# Editing a minibinder against an HTH arsR-type domain

Target, an HTH arsR-type domain-containing protein from a Flavobacteriales bacterium: MANTNNPIIQSALLLKSIGHPIRVSIIIELSKHSSMTVTQLSNYLSIDQPIMSLHLAILRKQHIIKVKKDGKNSFYSIEDIAIKQIVNLVYNTRQ

Starting design, an 85-residue minibinder: EEEEEEEIEEEVLELLEKGDFDSFDKIMDKFLDAVEEGDKKKGKVITKASIKYAQENFGKKNKKQIFSAFAAIMSLAYALVEKMQ

The site was largely helical and hydrophobic. Binder helix 2 ran from the target's H20, P21 and I22 to its I8 and I9, with the binder's D25 and D29 forming salt bridges to target R23 and K16. Binder helix 4 stretched from the target's V90 and Y91, past I18 and L15, to I8.

All structures and binding effects were computed, not measured, and may be mistaken. Each step began from the best design so far, and only improvements were carried forward.

## 1. F24W, D25G, A72V

Against F24W, D25G and A72V, the starting design was predicted to remain by far the better binder. The variant had no reliable placement. Originally, F24 touched target P21, D25 paired with target R23, and A72 met target V90. Crowding by larger side chains or helix loosening by glycine could have been responsible.

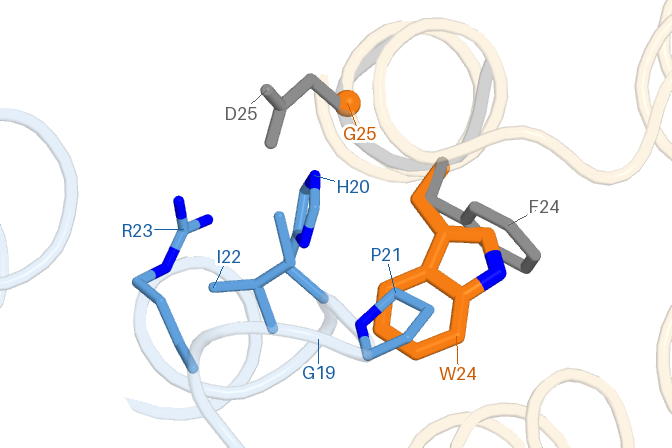
F24W and D25G overlaid on the earlier pose near target H20, P21 and R23, with old side chains gray, new ones orange and target residues blue. Only one of the repeated predictions is pictured each time, with dashes for its possible hydrogen bonds; the text counts only contacts that most of the models share.

## 2. F21L, V35Y, K83D

F21L, V35Y and K83D made predicted binding far weaker, and no convincing complex emerged. F21 had covered target H20, P21 and I22, while K83 only grazed target I8. V35 had nestled among the target's I8, I9 and A12, perhaps too tight a space for tyrosine.

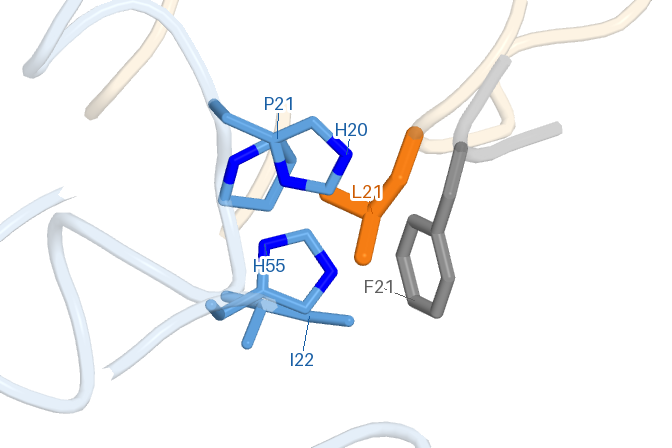
F21L overlaid on the earlier pose beside target H20, P21 and I22.

## 3. F21L, D25E, A69P

F21L, D25E and A69P came out behind the starting design in the prediction. L21 lost the backbone hydrogen bond to target H20 and the contact with target P21. E25 still paired with target R23 and also touched H20. P69 still met target V24, although proline may have strained helix 4.

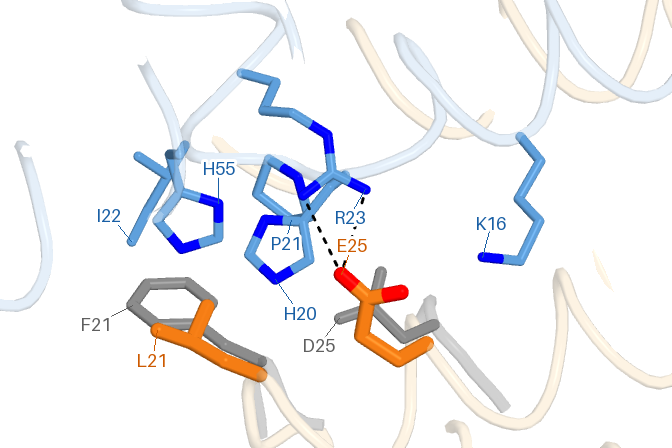
F21L and D25E near target H20, P21, I22 and R23.

## 4. M28L, E36Q, I73A

After M28L, E36Q and I73A, the starting design was still expected to bind much better. The variant's position was uncertain. M28 had rested on target L15, K16 and G19, E36 on target I9, and I73 on target I18 and G19. Alanine may have left a gap in the middle of the interface.

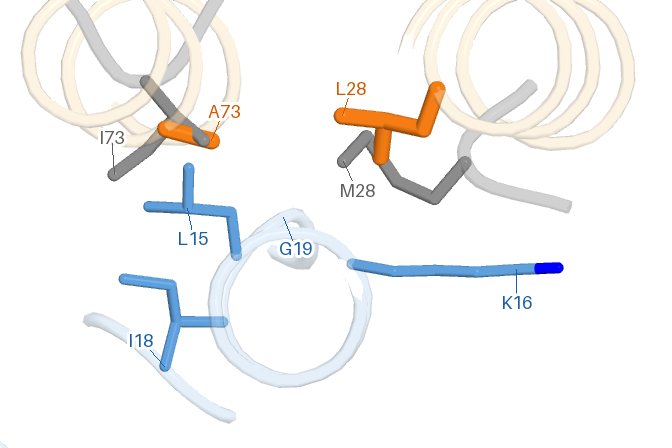
M28L and I73A near target L15, K16, I18 and G19.

## 5. D29K, L32F, M84Y

D29K, L32F and M84Y weakened modelled binding sharply, leaving no dependable pose. D29K replaced the partner of target K16 with a like charge, which probably repelled it. Bulky rings also replaced L32, which had lain on target A12, L13 and K16, and M84, which had touched target I8.

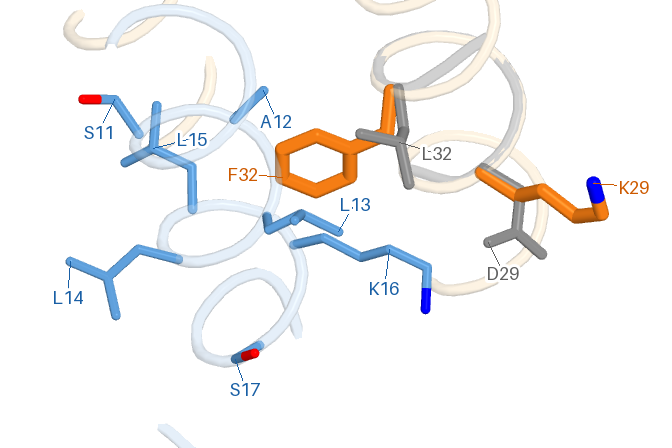
L32F and D29K overlaid on the earlier pose near target A12, L13 and K16.

## 6. E1G, F21D, I66F

E1G, F21D and I66F were predicted to come out ahead of the starting design, and all were kept. Where I66 had reached only target P21, F66 also reached H20 and V24, so its broader face plausibly helped. D21 gave up packing on target P21 and I22 but stayed against H20, retaining the backbone hydrogen bond. Position 1 had no lasting contact either way.

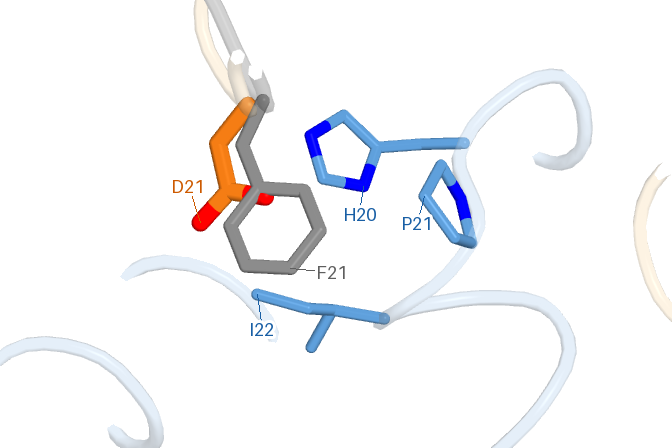
F21D beside target H20, P21 and I22.

## 7. F66Y, I73V, A77M

Against F66Y, I73V and A77M, the best design so far remained the better predicted binder. Y66 left target H20 and V24 for S25 and L45, hydrogen bonding to the latter's backbone, so the hydroxyl may have drawn the ring out of place. V73 traded target G19 for V24, and M77 leaned on target L15. Elsewhere, Q65 lost its hydrogen bond to target Y91.

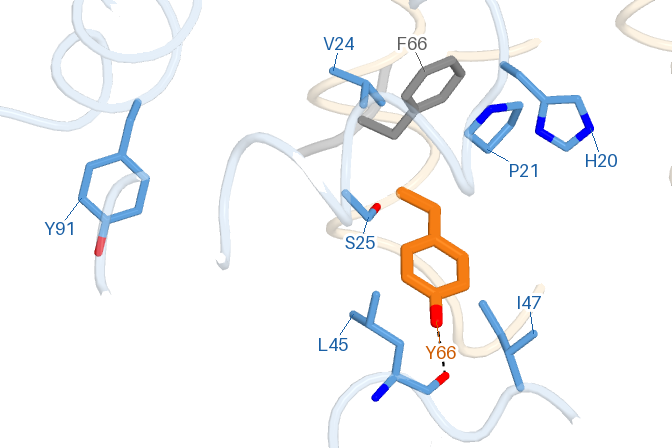
F66Y among target H20, P21, V24, S25 and L45.

## 8. D29Q, F31L, M84I

D29Q, F31L and M84I made computed binding much weaker, and the binder could not be placed with confidence. F31 had touched target A12, and M84 target I8. Neutral glutamine could not reproduce the salt bridge from D29 to target K16, one possible cause.

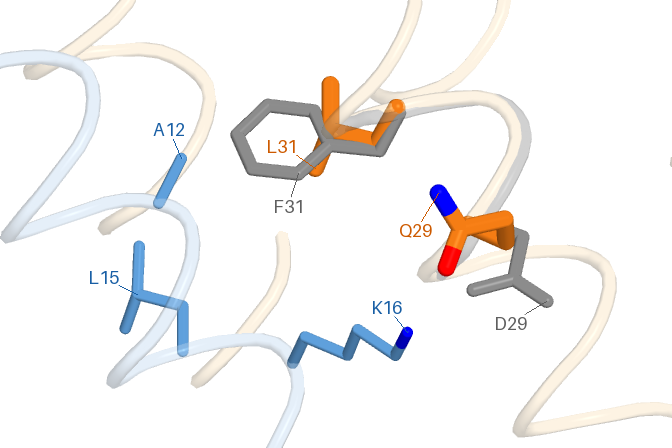
F31L and D29Q overlaid on the earlier pose near target A12, L15 and K16.

## 9. M28L, Q65P, A69Y

M28L, Q65P and A69Y finished ahead of the best design so far in the prediction and were carried forward. A69 had touched target V90 and Y91. Y69 added target V24 and V87 and hydrogen bonded to the backbone of target I18. Tyrosine seemed suited to filling this hydrophobic pocket while satisfying a polar group within it.

P65 stayed against target Y91 without the former hydrogen bond, L28 exchanged target L15 for H20, and S68 gained a backbone hydrogen bond to target R94.

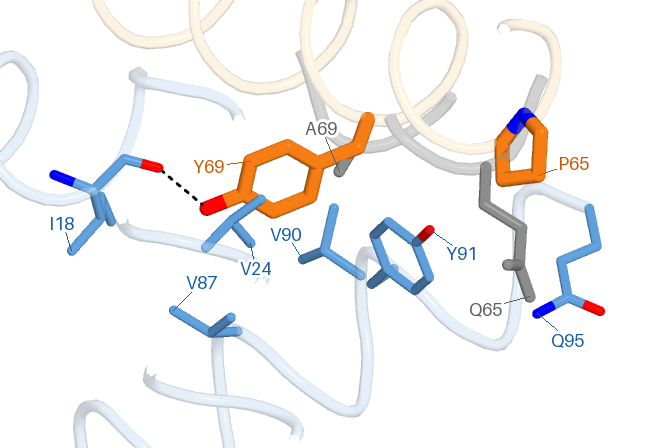
A69Y and Q65P near target I18, V24, V87, V90 and Y91.

## 10. D25L, E36W

Compared with D25L and E36W, the best design so far was expected to bind far better. No trustworthy pose was found. Leucine removed the charge beside target H20 and R23, and tryptophan added bulk where E36 had met target I9. Either could have done the damage.

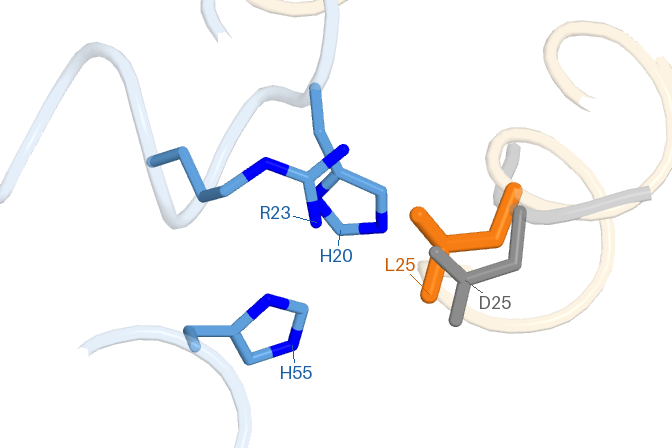
D25L overlaid on the earlier pose near target H20 and R23.

## 11. L28M, Y69I, F70M

L28M, Y69I and F70M made predicted binding far weaker. I69 kept target V24 and V90 but lost V87, Y91 and the hydrogen bond to I18. M28 regained target L15, and M70 lost the faint touch F70 had made on target G19. The hydrogen bonds from S68 to target R94 also disappeared. An underfilled pocket seemed the likeliest cause.

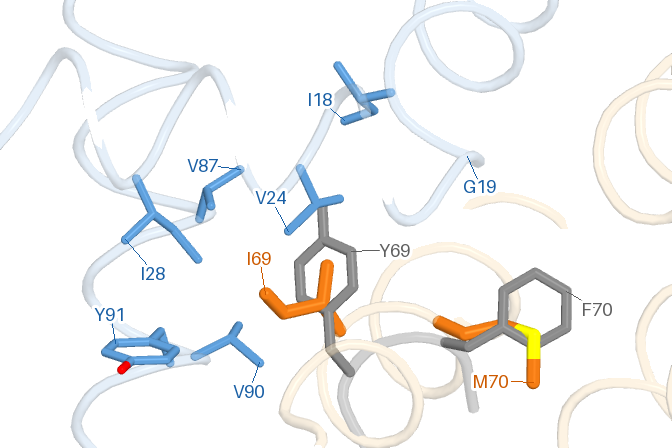
Y69I and F70M near target I18, G19, V24, V87 and V90.

## 12. I73A, L80E, M84L

I73A, L80E and M84L fell well behind the best design so far in the prediction, with no settled complex. I73 had met target I18, and M84 target I8. L80 had covered the target's I8, S11 and A12, where burying a glutamate was probably costly.

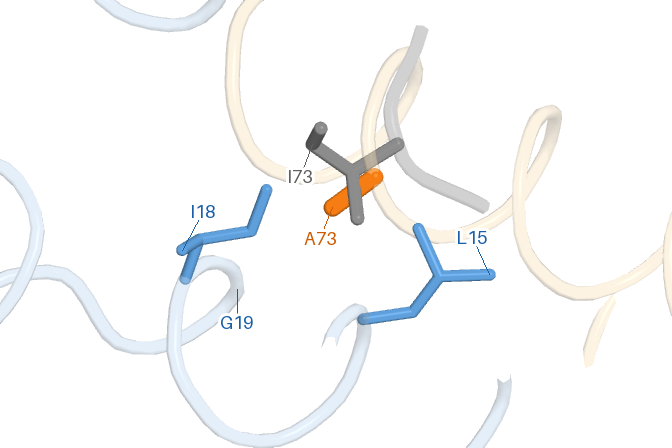
I73A overlaid on the earlier pose near target L15, I18 and G19.

## 13. F24Y, D25E, K83I

After F24Y, D25E and K83I, the best design so far remained much the better predicted binder. Y24 lost the packing F24 had made on target H20 and P21, and D21 lost its backbone hydrogen bond to target H20. E25 preserved the contacts of D25, and I83 settled on target I8. The added hydroxyl may have disturbed the fit around the target's histidine.

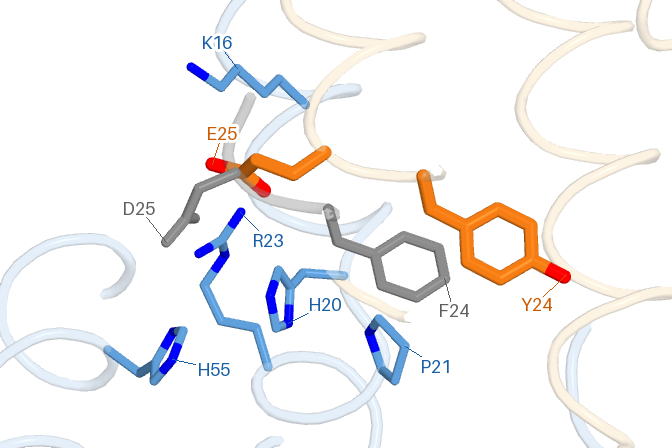
D25E and F24Y near target H20, P21 and R23.

## 14. L28I, Y69K, A77M

L28I, Y69K and A77M greatly weakened modelled binding. K69 lay along target V24, V90 and Y91 but lost V87 and the hydrogen bond to I18, and its charge probably suited the pocket poorly. I28 kept only target K16, losing G19 and H20. M77 gained packing on target A12 and L15, evidently without making up the difference.

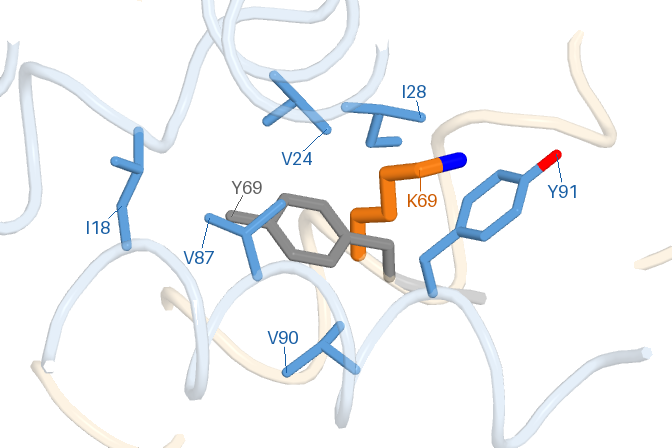
Y69K among target I18, V24, V87, V90 and Y91.

## 15. D29N, L32E, P65F

D29N, L32E and P65F were predicted to trail the best design so far by a wide margin. N29 made only a hydrogen bond to target K16. E32 took over the salt bridge but left target A12, suggesting that relocating the charge cost hydrophobic packing. F65 touched target Q95 instead of Y91, and S68 and A72 lost hold of target R94.

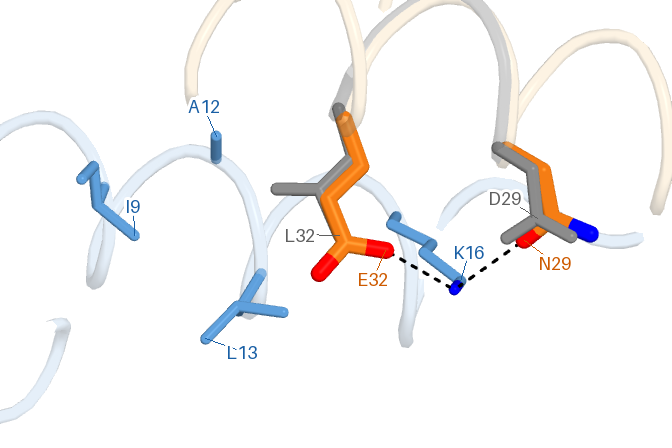
L32E and D29N near target A12, L13 and K16.

## 16. F24I, S68G

With F24I and S68G, the best design so far was outperformed as a predicted binder, and both edits were kept. I24 retained target P21 but left H20, while G68 kept only its backbone hydrogen bond to target R94. D21 gained target P21 and F31 gained target L15, although D25 lost its salt bridge to target R23. Smaller side chains may have let the helices settle, but the contacts did not clearly explain the gain.

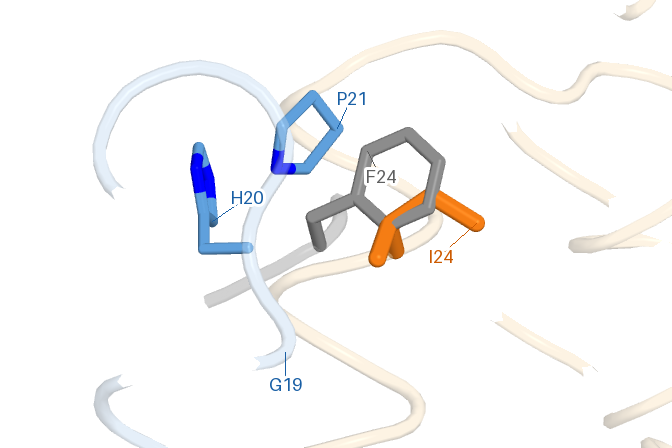
F24I beside target G19, H20 and P21.

## 17. F66T, A77N

F66T and A77N made computed binding far weaker, with no credible pose. F66 had spanned target G19, H20 and P21, a surface threonine was probably too small to cover. A77N also put a polar group where alanine had brushed target L15.

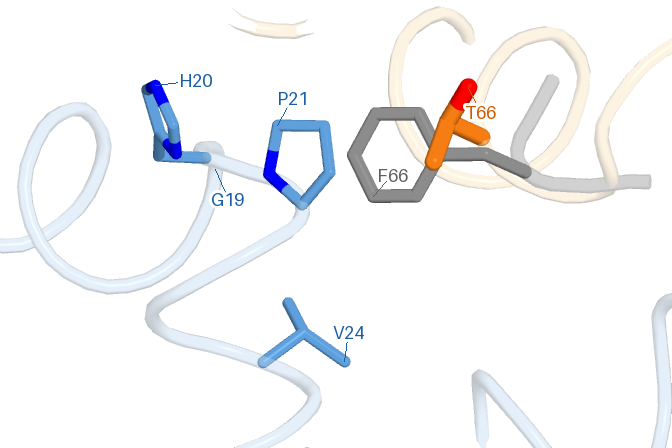
F66T overlaid on the earlier pose near target G19, H20 and P21.

## 18. D22E, L32V, G59E

D22E, L32V and G59E came out about level with the best design so far in the prediction and were not kept. Like leucine, V32 met target A12, L13 and K16, suggesting that a smaller aliphatic group sufficed. Positions 22 and 59 had no stable contacts before or after, and I73 lost target G19.

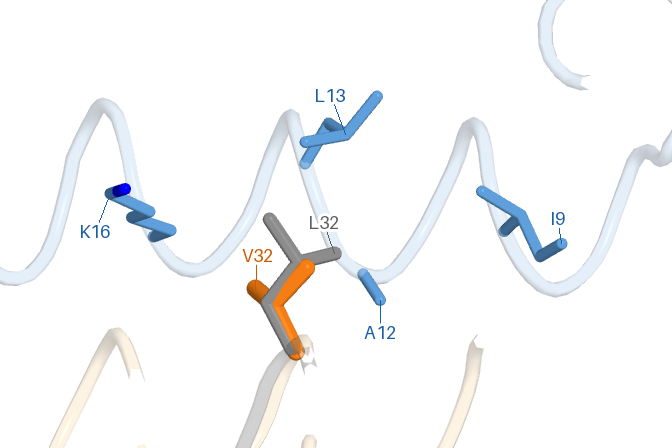
L32V near target A12, L13 and K16.

## 19. K83R, M84F

Against K83R and M84F, the best design so far was predicted to stay far ahead. The variant lacked a reliable pose. K83 had skimmed target I8, and M84 had rested on it. A rigid ring may have fitted less readily than methionine, though these edge contacts hardly explained so large a loss.

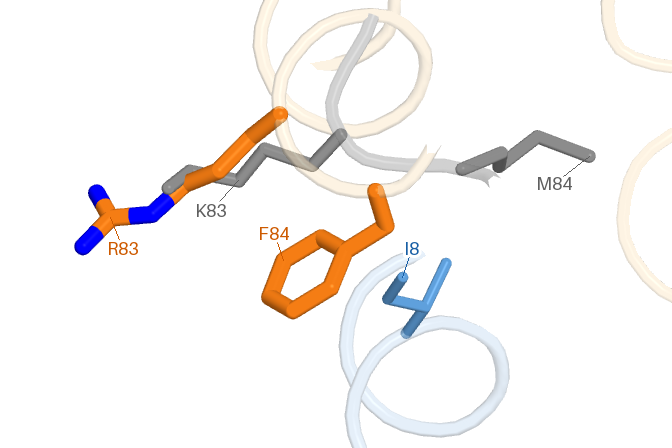
M84F and K83R overlaid on the earlier pose beside target I8.

## The final design

The overall best design came from step 16: GEEEEEEIEEEVLELLEKGDDDSIDKILDKFLDAVEEGDKKKGKVITKASIKYAQENFGKKNKKPFFGYFAAIMSLAYALVEKMQ

It carried E1G, F21D, F24I, M28L, Q65P, I66F, S68G and A69Y. Its interface was confidently modelled, and it was predicted to bind far better than the start.

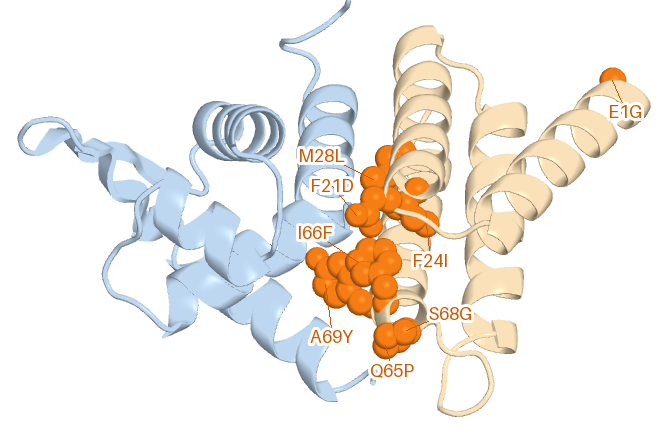
The final complex, with the target pale blue, the binder pale orange and side chains that differ from the start as orange spheres.

## What the predictions favored

Because edits always came in groups, the preferences at single positions remained inferences. On binder helix 4, the predictions favored phenylalanine at 66, over target G19, H20 and P21, and tyrosine at 69, filling the target's V24, V87, V90 and Y91 pocket and bonding to its I18 backbone. Designs with tyrosine or threonine at 66, or proline, isoleucine or lysine at 69, fared worse. Proline at 65 and glycine at 68 accompanied gains. The binder's I73, L76 and L80, with M84 just beyond the helix, continued the hydrophobic strip to target I8.

On helix 2, they favored aspartate at 21, with its backbone hydrogen bond to target H20 intact, and moderate aliphatic side chains at 24, 28 and 32, alongside the hydrophobic F31 and V35. Aspartate at 29 supplied the charge opposite target K16. Every design that replaced D25 also fell behind, although its salt bridge to target R23 appeared dispensable.

The predictions argued against tryptophan or tyrosine at binder position 24, removing the negative charge at 29, shrinking 73, placing charges at 32, 69 or 80, and replacing M84.